The target was a DUF2867 domain-containing protein from Pseudomonadota.

Target sequence: MVDRHAGPRVVPVPVSSEVLTSFQRIDFADAYEAPCCQADIGVEEAYWAVFGAEPTWVQWLMRVRGLIAVRLGLAHPFNSPRMLSGGIPLFQPGLRVGPFTVQSVSATELIVGDDDKHLNFRISCLKTPRDGQAFITLSTVVQIHNRLGHVYMFIVKPFHRFIAPFMVRRAMIQGRL

Starting binder sequence: SLEELDRRLYQIMLYLLYKYVENAIKEGKSEEEIEEAKDEVEEFKEFYAYMRAQGYSLLYFPF

Predicted complex (target, then binder):
């Protein structure tokens, strides 16, 4: 029995995740693990369940973060993703989905992220079976290059501390995970 | 004071969310869309309460 109101569990980045090989030095990492209602959920569907249906007030906060990123020279172009039947974007290496570039996709793991002169980052959506149930772990790893990268991470940390786990919890409660 | 600033930011966010619900009604949105807008107000209240219980405030976010 899973308490869907408790939200995701804070975990170390799974040792099985390919995201751990993204950078020689990882300056920041976090991970959130959640059970899924559907054992056969795809990693693309799980990723979109968390990030694809943002509440209005979250969108307002993300817009503020985006404006600050632009002023720091860290702008990431936003593209409307090519939609597949059923409303899930097309995830292919090199394509942008929302603010991030798809780096790799497999049956068990989707990795998105970008590199720039201030920092490199990756976000992983990893599906693992456990006790007959599918679990999704959303991991973030960052390599920071300079002082502006550290400033940006300070700006982004509130969003990782509170918004990311909130969005996972919201997807769990709504049955989309 | 910092507590007063946080309280003002919270009230501003609530005001904007209530206006969002009001506009949805004025624009003749479906009952489902209006209910979703109302749910966002309650979600934000729950989020804020959770953050405050952890010892944080809206001042943790950049403005």
């Amino acid at each position: 029995m899973v308490d869907r109101h408790a939200g995701p569990r804070v975990v170390p980045v799974p040792v099985s995740s390919e995201v751990l090989t993204s950078f020689q030095r990882i300056d920041f990492a976090d991970a959130y693990e959640a059970p899924c209602c559907q054992a056969d959920i795809g990693v693309e569907e799980a990723y979109w369940a968390v990030f694809g249906a943002e509440p209005t007030w979250v969108q307002w906060l993300m817009r503020v973060r985006g404006l600050i990123a632009v002023r720091l020279g860290l702008a990431h172009p936003f593209n409307s993703p090519r939609m597949l039947s059923g409303g899930i974007p097309l995830f292919q290496p090199g394509l942008r989905v929302g603010p991030f570039t798809v780096q790799s996709v497999s049956a068990t793991e989707l990795i998105v992220g970008d590199d720039d002169k201030h920092l490199n980052f990756r976000i992983s959506c990893l599906k693992t079976p456990r006790d007959g149930q599918a679990f999704i772990t959303l991991s973030t790893v960052v390599q920071i290059h300079n002082r502006l990268g550290h400033v940006y991470m300070f700006i982004v940390k509130p969003f990782h501390r509170f918004i990311a786990p909130f969005m996972v919890r919201r997807a769990m409660i709504q049955g989309r995970l | 004071s910092l507590e007063e600033l946080d309280r003002r930011l919270y009230q501003i966010m609530l005001y904007l969310l209530y206006k969002y619900v009001e506009n949805a009604i004025k624009e003749g949105k479906s009952e489902e869309e209006i209910e979703e807008a109302k749910d966002e107000v309650e979600e934000f209240k729950e989020f804020y309460a959770y953050m405050r219980a952890q010892g944080y405030s809206l001042l943790y976010f950049p403005f």

Every structure and binding outcome here was predicted by computation, and none was measured.

## Step 1: E43M

E43M, in the binder's second helix, made the design far less likely to bind, by the model. The glutamate had formed a salt bridge with target R170, and with methionine the binder could not be placed reliably. Losing the charge pairing was a plausible cause. The starting design remained the running best.

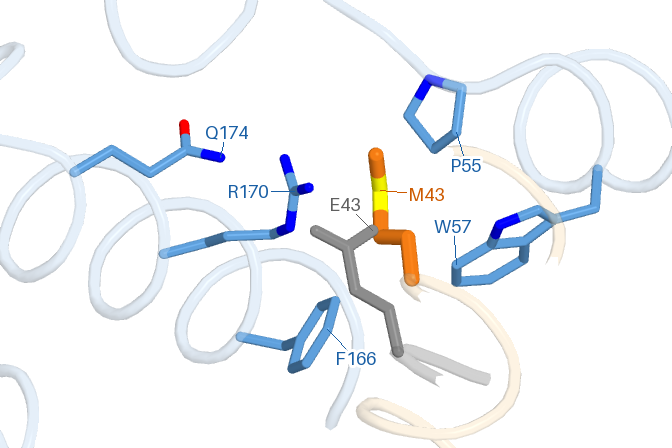
E43M near target W57, F166 and R170, with the old side chain in gray, the new one in orange and target residues in blue. Here and below, any dashes link polar atoms that lie close in one sampled model; the description keeps to bonds found in a majority of the models.

## Step 2: L16E, F44H and Y60R

Together, L16E, F44H and Y60R, one in each helix, were expected to reduce affinity sharply. Binder L16 had rested on target W60, F44 on target W57, and Y60 on target P158, R161 and F162. No dependable complex emerged. Charged or polar groups probably suited these largely hydrophobic contacts poorly, though no single mutation could be blamed.

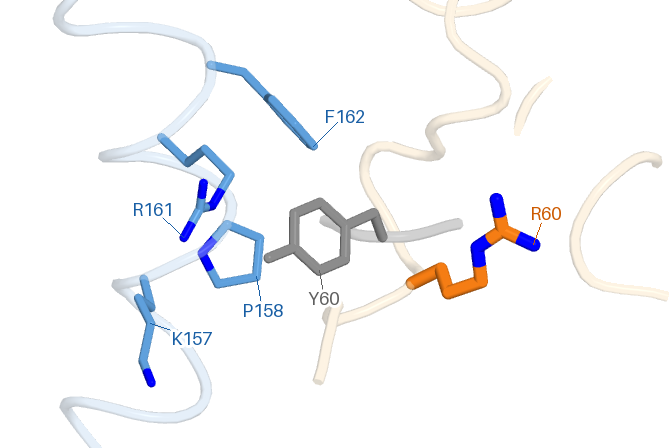
Y60R beside target P158, R161 and F162.

## Step 3: M51F

The model rated M51F, in the second helix, less likely to bind. Phenylalanine lay against target F162 as methionine had, but binder Y60 lost its own contact with that ring. The stiffer, bulkier side chain may have crowded a neighbour sharing the same surface.

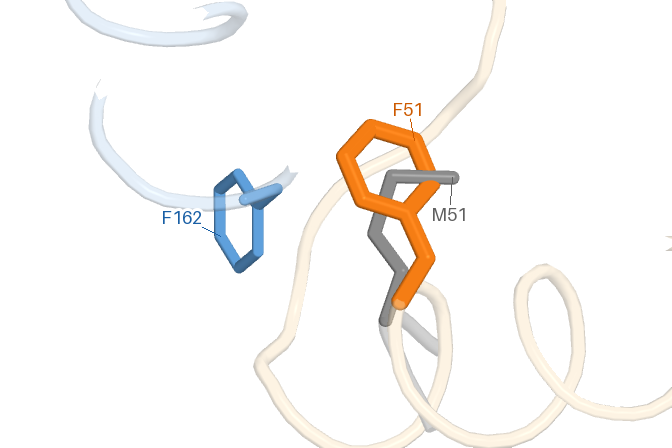
M51F next to target F162.

## Step 4: E40W, E43D and F61Y

Combining E40W, E43D and F61Y brought a large expected reduction in affinity. Binder E40, in the second helix, had sat against target P55 and T56, hydrogen-bonding to the threonine's backbone and side chain. E43 had paired with target R170, while F61, in the third helix, had met target P158, F159 and I163. The variant had no trustworthy placement, and the separate costs were unresolved.

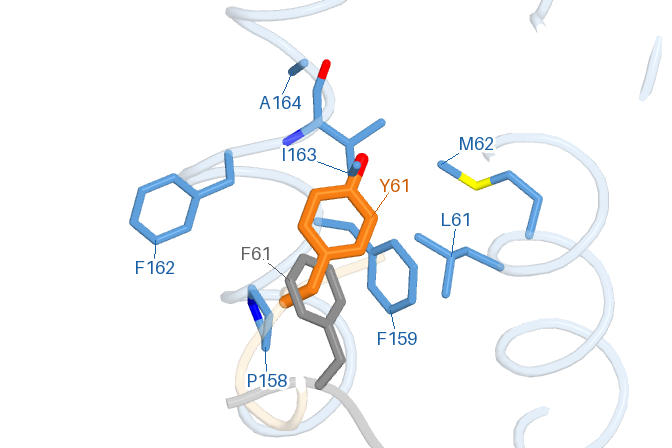
F61Y laid onto the earlier design's pose, among target P158, F159 and I163.

## Step 5: F61L

With F61L, the design was about as likely to bind as before, by the model, and the mutation was not kept. Leucine only grazed target L61 and P158, giving up the ring's fuller packing, and binder P62 lost contact with target I68 and F159. That packing therefore seemed partly dispensable.

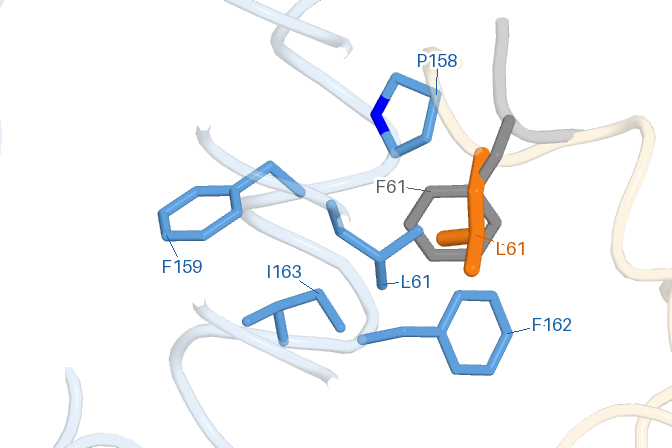
Binder mutation F61L with target L61, P158, F159 and I163.

## Step 6: Y20I

Y20I, in the first helix, was expected to enhance affinity, and this design became the running best. Tyrosine had touched and hydrogen-bonded to target T56. Isoleucine instead settled against target W60, joining binder M13, L16 and L17. Extending the aliphatic cover on that indole ring was apparently worth more than the hydrogen bond.

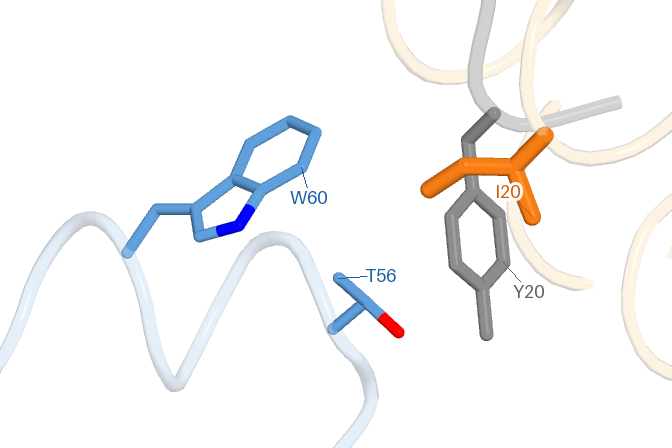
Y20I with target T56 and W60.

## Step 7: E40L

On the new running best, E40L made binding far less likely, by the model. The glutamate had been hydrogen-bonded to target T56 and nestled against target P55, whereas the leucine variant could not be positioned with confidence. Leucine has similar bulk but no side-chain acceptor, which pointed to the hydrogen bonds as the important feature.

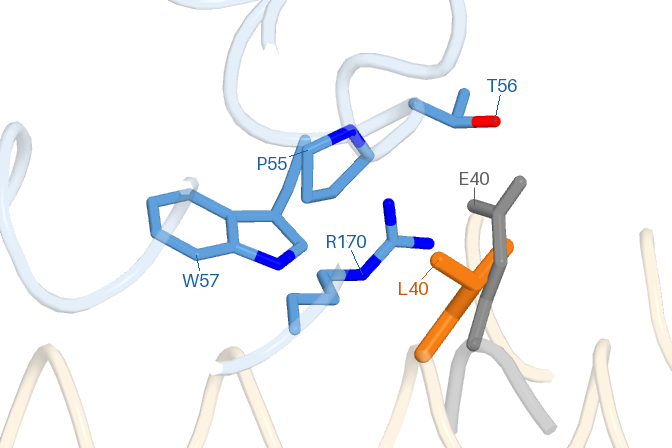
E40L near target P55, T56 and W57.

## Step 8: E40Y

A steep reduction in affinity was also expected from E40Y. Again the binder's placement was uncertain. Tyrosine can hydrogen-bond, but a neutral hydroxyl on a long, rigid ring probably could not reproduce the carboxylate's hold on the backbone and side chain of target T56.

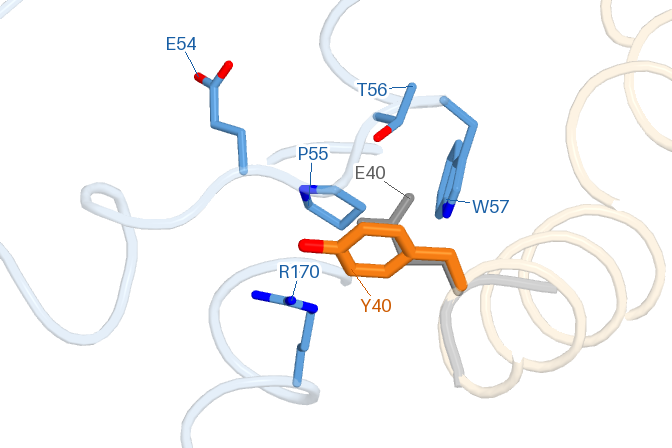
E40Y laid onto the earlier design's pose, near target E54, P55 and T56.

## Step 9: E43D

By the model, E43D left the design less likely to bind. Aspartate preserved the salt bridge with target R170, but packed against target F166 instead of along the arginine. Charge alone thus seemed insufficient, and glutamate's extra methylene may have supplied useful reach and packing.

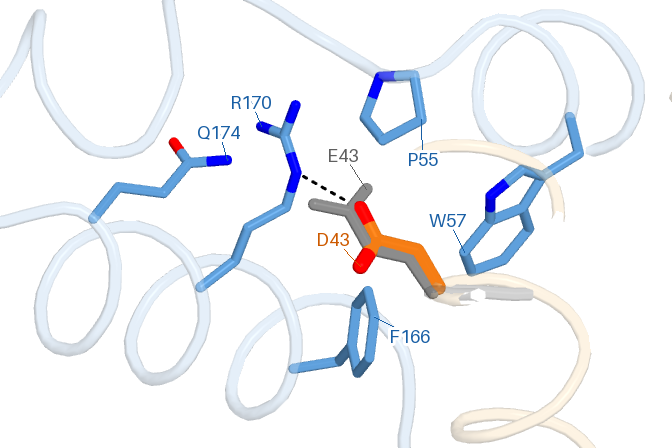
E43D beside target F166 and R170.

## Step 10: P62L

P62L, in the third helix, made the design more likely to bind, by the model, and joined Y20I in the running best. By this stage the proline had no consistent target contact, and leucine only brushed target V64. So light a touch hardly explained the gain. Replacing proline may also have steadied the end of the helix.

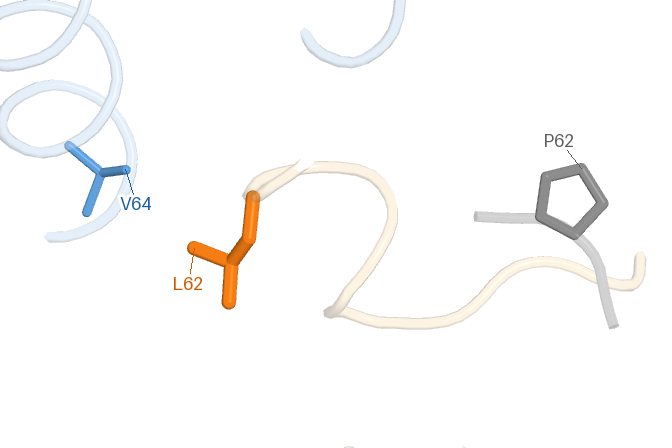
P62L near target V64, with the old binder laid onto the new pose.

## Step 11: E40K, F47L and Q54R

The second-helix mutations E40K, F47L and Q54R were expected to reduce affinity greatly. Binder F47 had fitted among target W57, F162, I163 and F166, and Q54 had leaned on target F162. No reliable arrangement was found afterwards. Losing E40's hydrogen bonds to target T56 might have been enough, given steps 7 and 8, so little could be concluded about the other mutations.

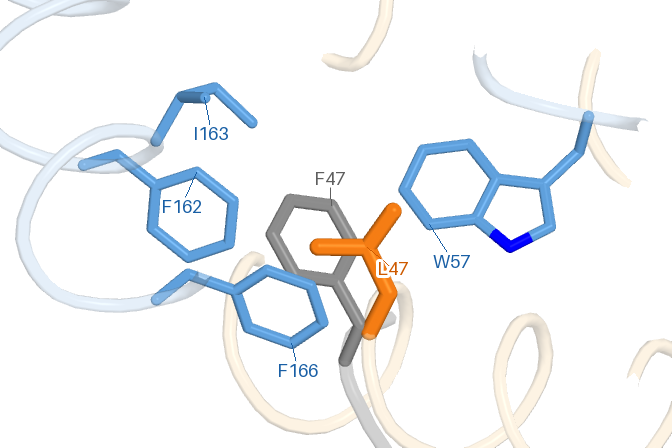
F47L among target W57, F162, I163 and F166.

## Step 12: F47T, Q54R and F63Y

The model judged a design carrying F47T, Q54R and F63Y far less likely to bind. Binder T47 still met target W57 and F166 but no longer F162 or I163, and binder R54 found no lasting partner. The binder's last residue, which had skimmed target F154, now touched target I155 and made a backbone hydrogen bond with target R65.

The binder also shifted: its M13 and E40 gained contact with target W57, its Y60 lost target P158 and F162, and its F61 lost target P158. Removing the central ring at position 47 could have caused this, but that mutation was never tested alone.

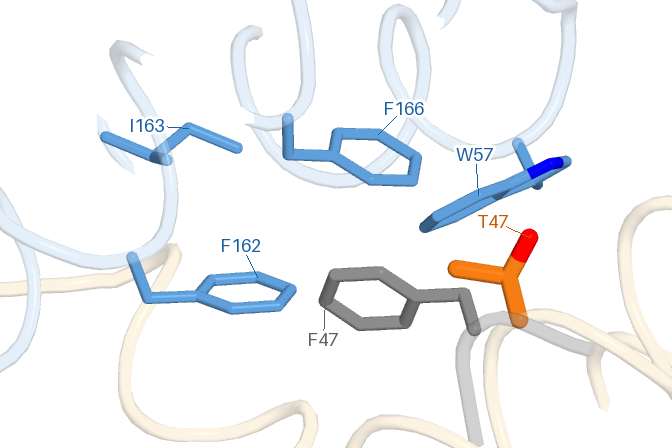
F47T with target W57, F162, I163 and F166.

## Step 13: Y56T

Y56T, in the loop between the binder's second and third helices, was expected to reduce affinity severely. Both tyrosine and threonine contacted target F162, so the contacts did not explain the drop. The larger ring may have covered that residue better or supported the loop's shape.

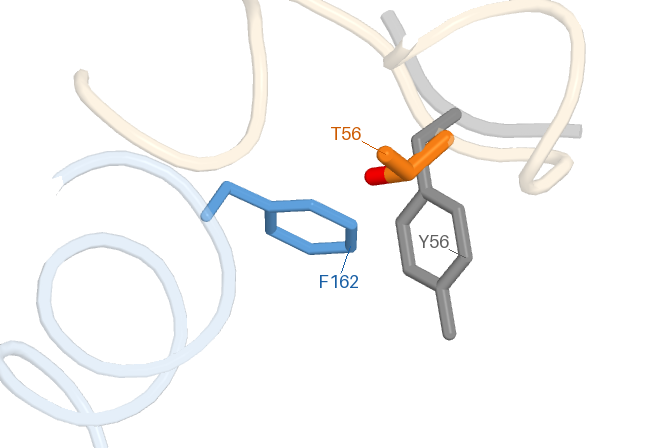
Binder mutation Y56T beside target F162.

## Step 14: L16A

Expected affinity was essentially unchanged by L16A, and the running best kept its leucine. Alanine still reached target W60, as leucine had. With binder M13, L17 and I20 around the same ring, the extra bulk was perhaps unnecessary.

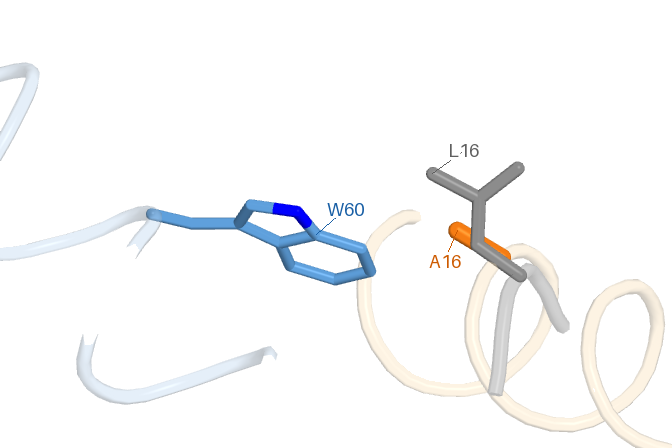
L16A against target W60.

## Step 15: E27N, E36K and Y50N

E27N, E36K and Y50N were together expected to enhance affinity, and all three entered the running best. Binder positions 27 and 36, in the first and second helices, had no persistent target contact before or after. Position 50 gave up its packing on target F162, as did binder Q54. The contacts offered no reason for the gain, and no mutation could be credited individually.

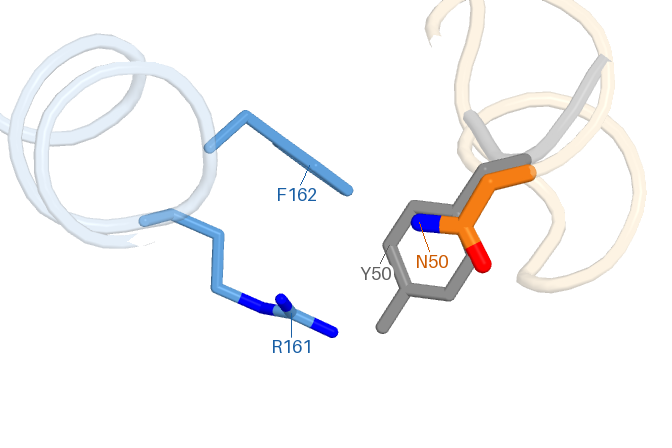
Y50N near target R161 and F162.

## Step 16: L16F, F44A and E46R

With L16F, F44A and E46R, binding became far less likely, by the model. Binder F16 touched target T56 as well as W60, and binder A44 still met target W57, but R46 lost the glutamate's salt bridge to target R169. On target W60, binder L9 and I12 gained contact while L17 lost it, and binder E43 gained a hydrogen bond to target W57. These additions evidently did not compensate. Thinner packing at position 44 was one possible cause, though it was not isolated.

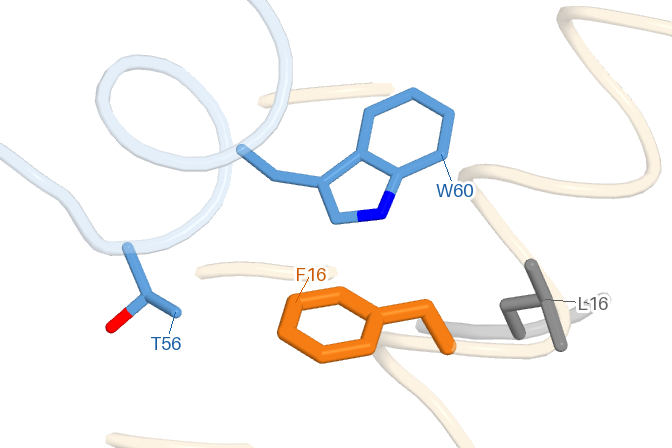
L16F with target T56 and W60.

## Step 17: E46I

E46I, in the second helix, left expected affinity about level and was not carried forward. The salt bridge to target R169 disappeared, and isoleucine made no stable contact in its place. This pairing appeared to matter much less than that of binder E43 with target R170, and its loss alone was unlikely to explain step 16.

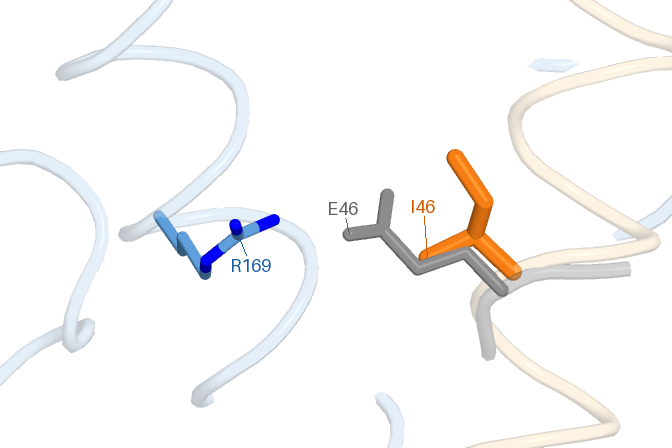
E46I beside target R169.

## Step 18: E40L

Repeated on the updated running best, E40L was again expected to reduce affinity sharply. This time the complex showed leucine still against target P55, but without the packing or hydrogen bonds that glutamate had made with target T56. That supported the inference that those polar contacts anchored the binder.

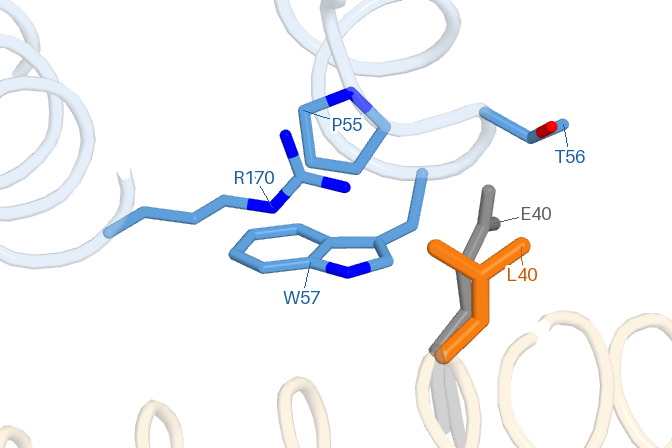
E40L with target P55, T56 and W57.

## The final design

The overall best design came from step 15 and carried Y20I, E27N, E36K, Y50N and P62L. By the model, it was far more likely to bind than the start, and its interface was predicted with confidence.

Final binder sequence: SLEELDRRLYQIMLYLLYKIVENAIKNGKSEEEIEKAKDEVEEFKEFYANMRAQGYSLLYFLF

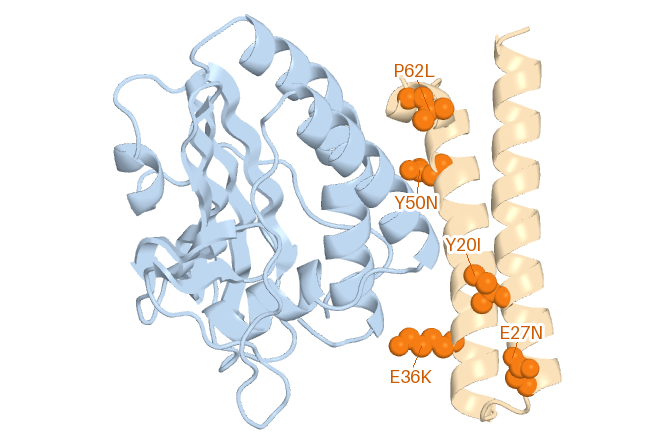
The whole final complex, with the target in pale blue, the binder in pale orange and side chains that differ from the start as orange spheres.

## What the target wanted from a binder

The predictions favored hydrophobic packing on two neighbouring target patches, supported by glutamates at binder positions 40 and 43. E40 hydrogen-bonded to target T56, and every design that replaced it fared far worse. E43 paired with target R170, where even aspartate fell short.

On target W57 and W60, the favored binder residues were the aliphatic M13, L17 and I20, together with F44. Position 16 accepted either leucine or alanine. Binder F47 linked target W57 to the second patch, at target F162, I163 and F166. The case for aromatic rings at positions 44 and 47 rested only on contacts and combined mutations. Around target F162, the predictions preferred flexible methionine at binder position 51 and tyrosine at 56, with binder Y60 packed alongside. Leucine was tolerated at position 61 and preferred to proline at 62, while binder E46's salt bridge seemed optional.

The changes to avoid, by these predictions, were replacing binder E40, neutralizing or shortening E43, putting a rigid ring at position 51, and shrinking Y56. Adding charge to the hydrophobic face also looked risky, although it was only tried in combination.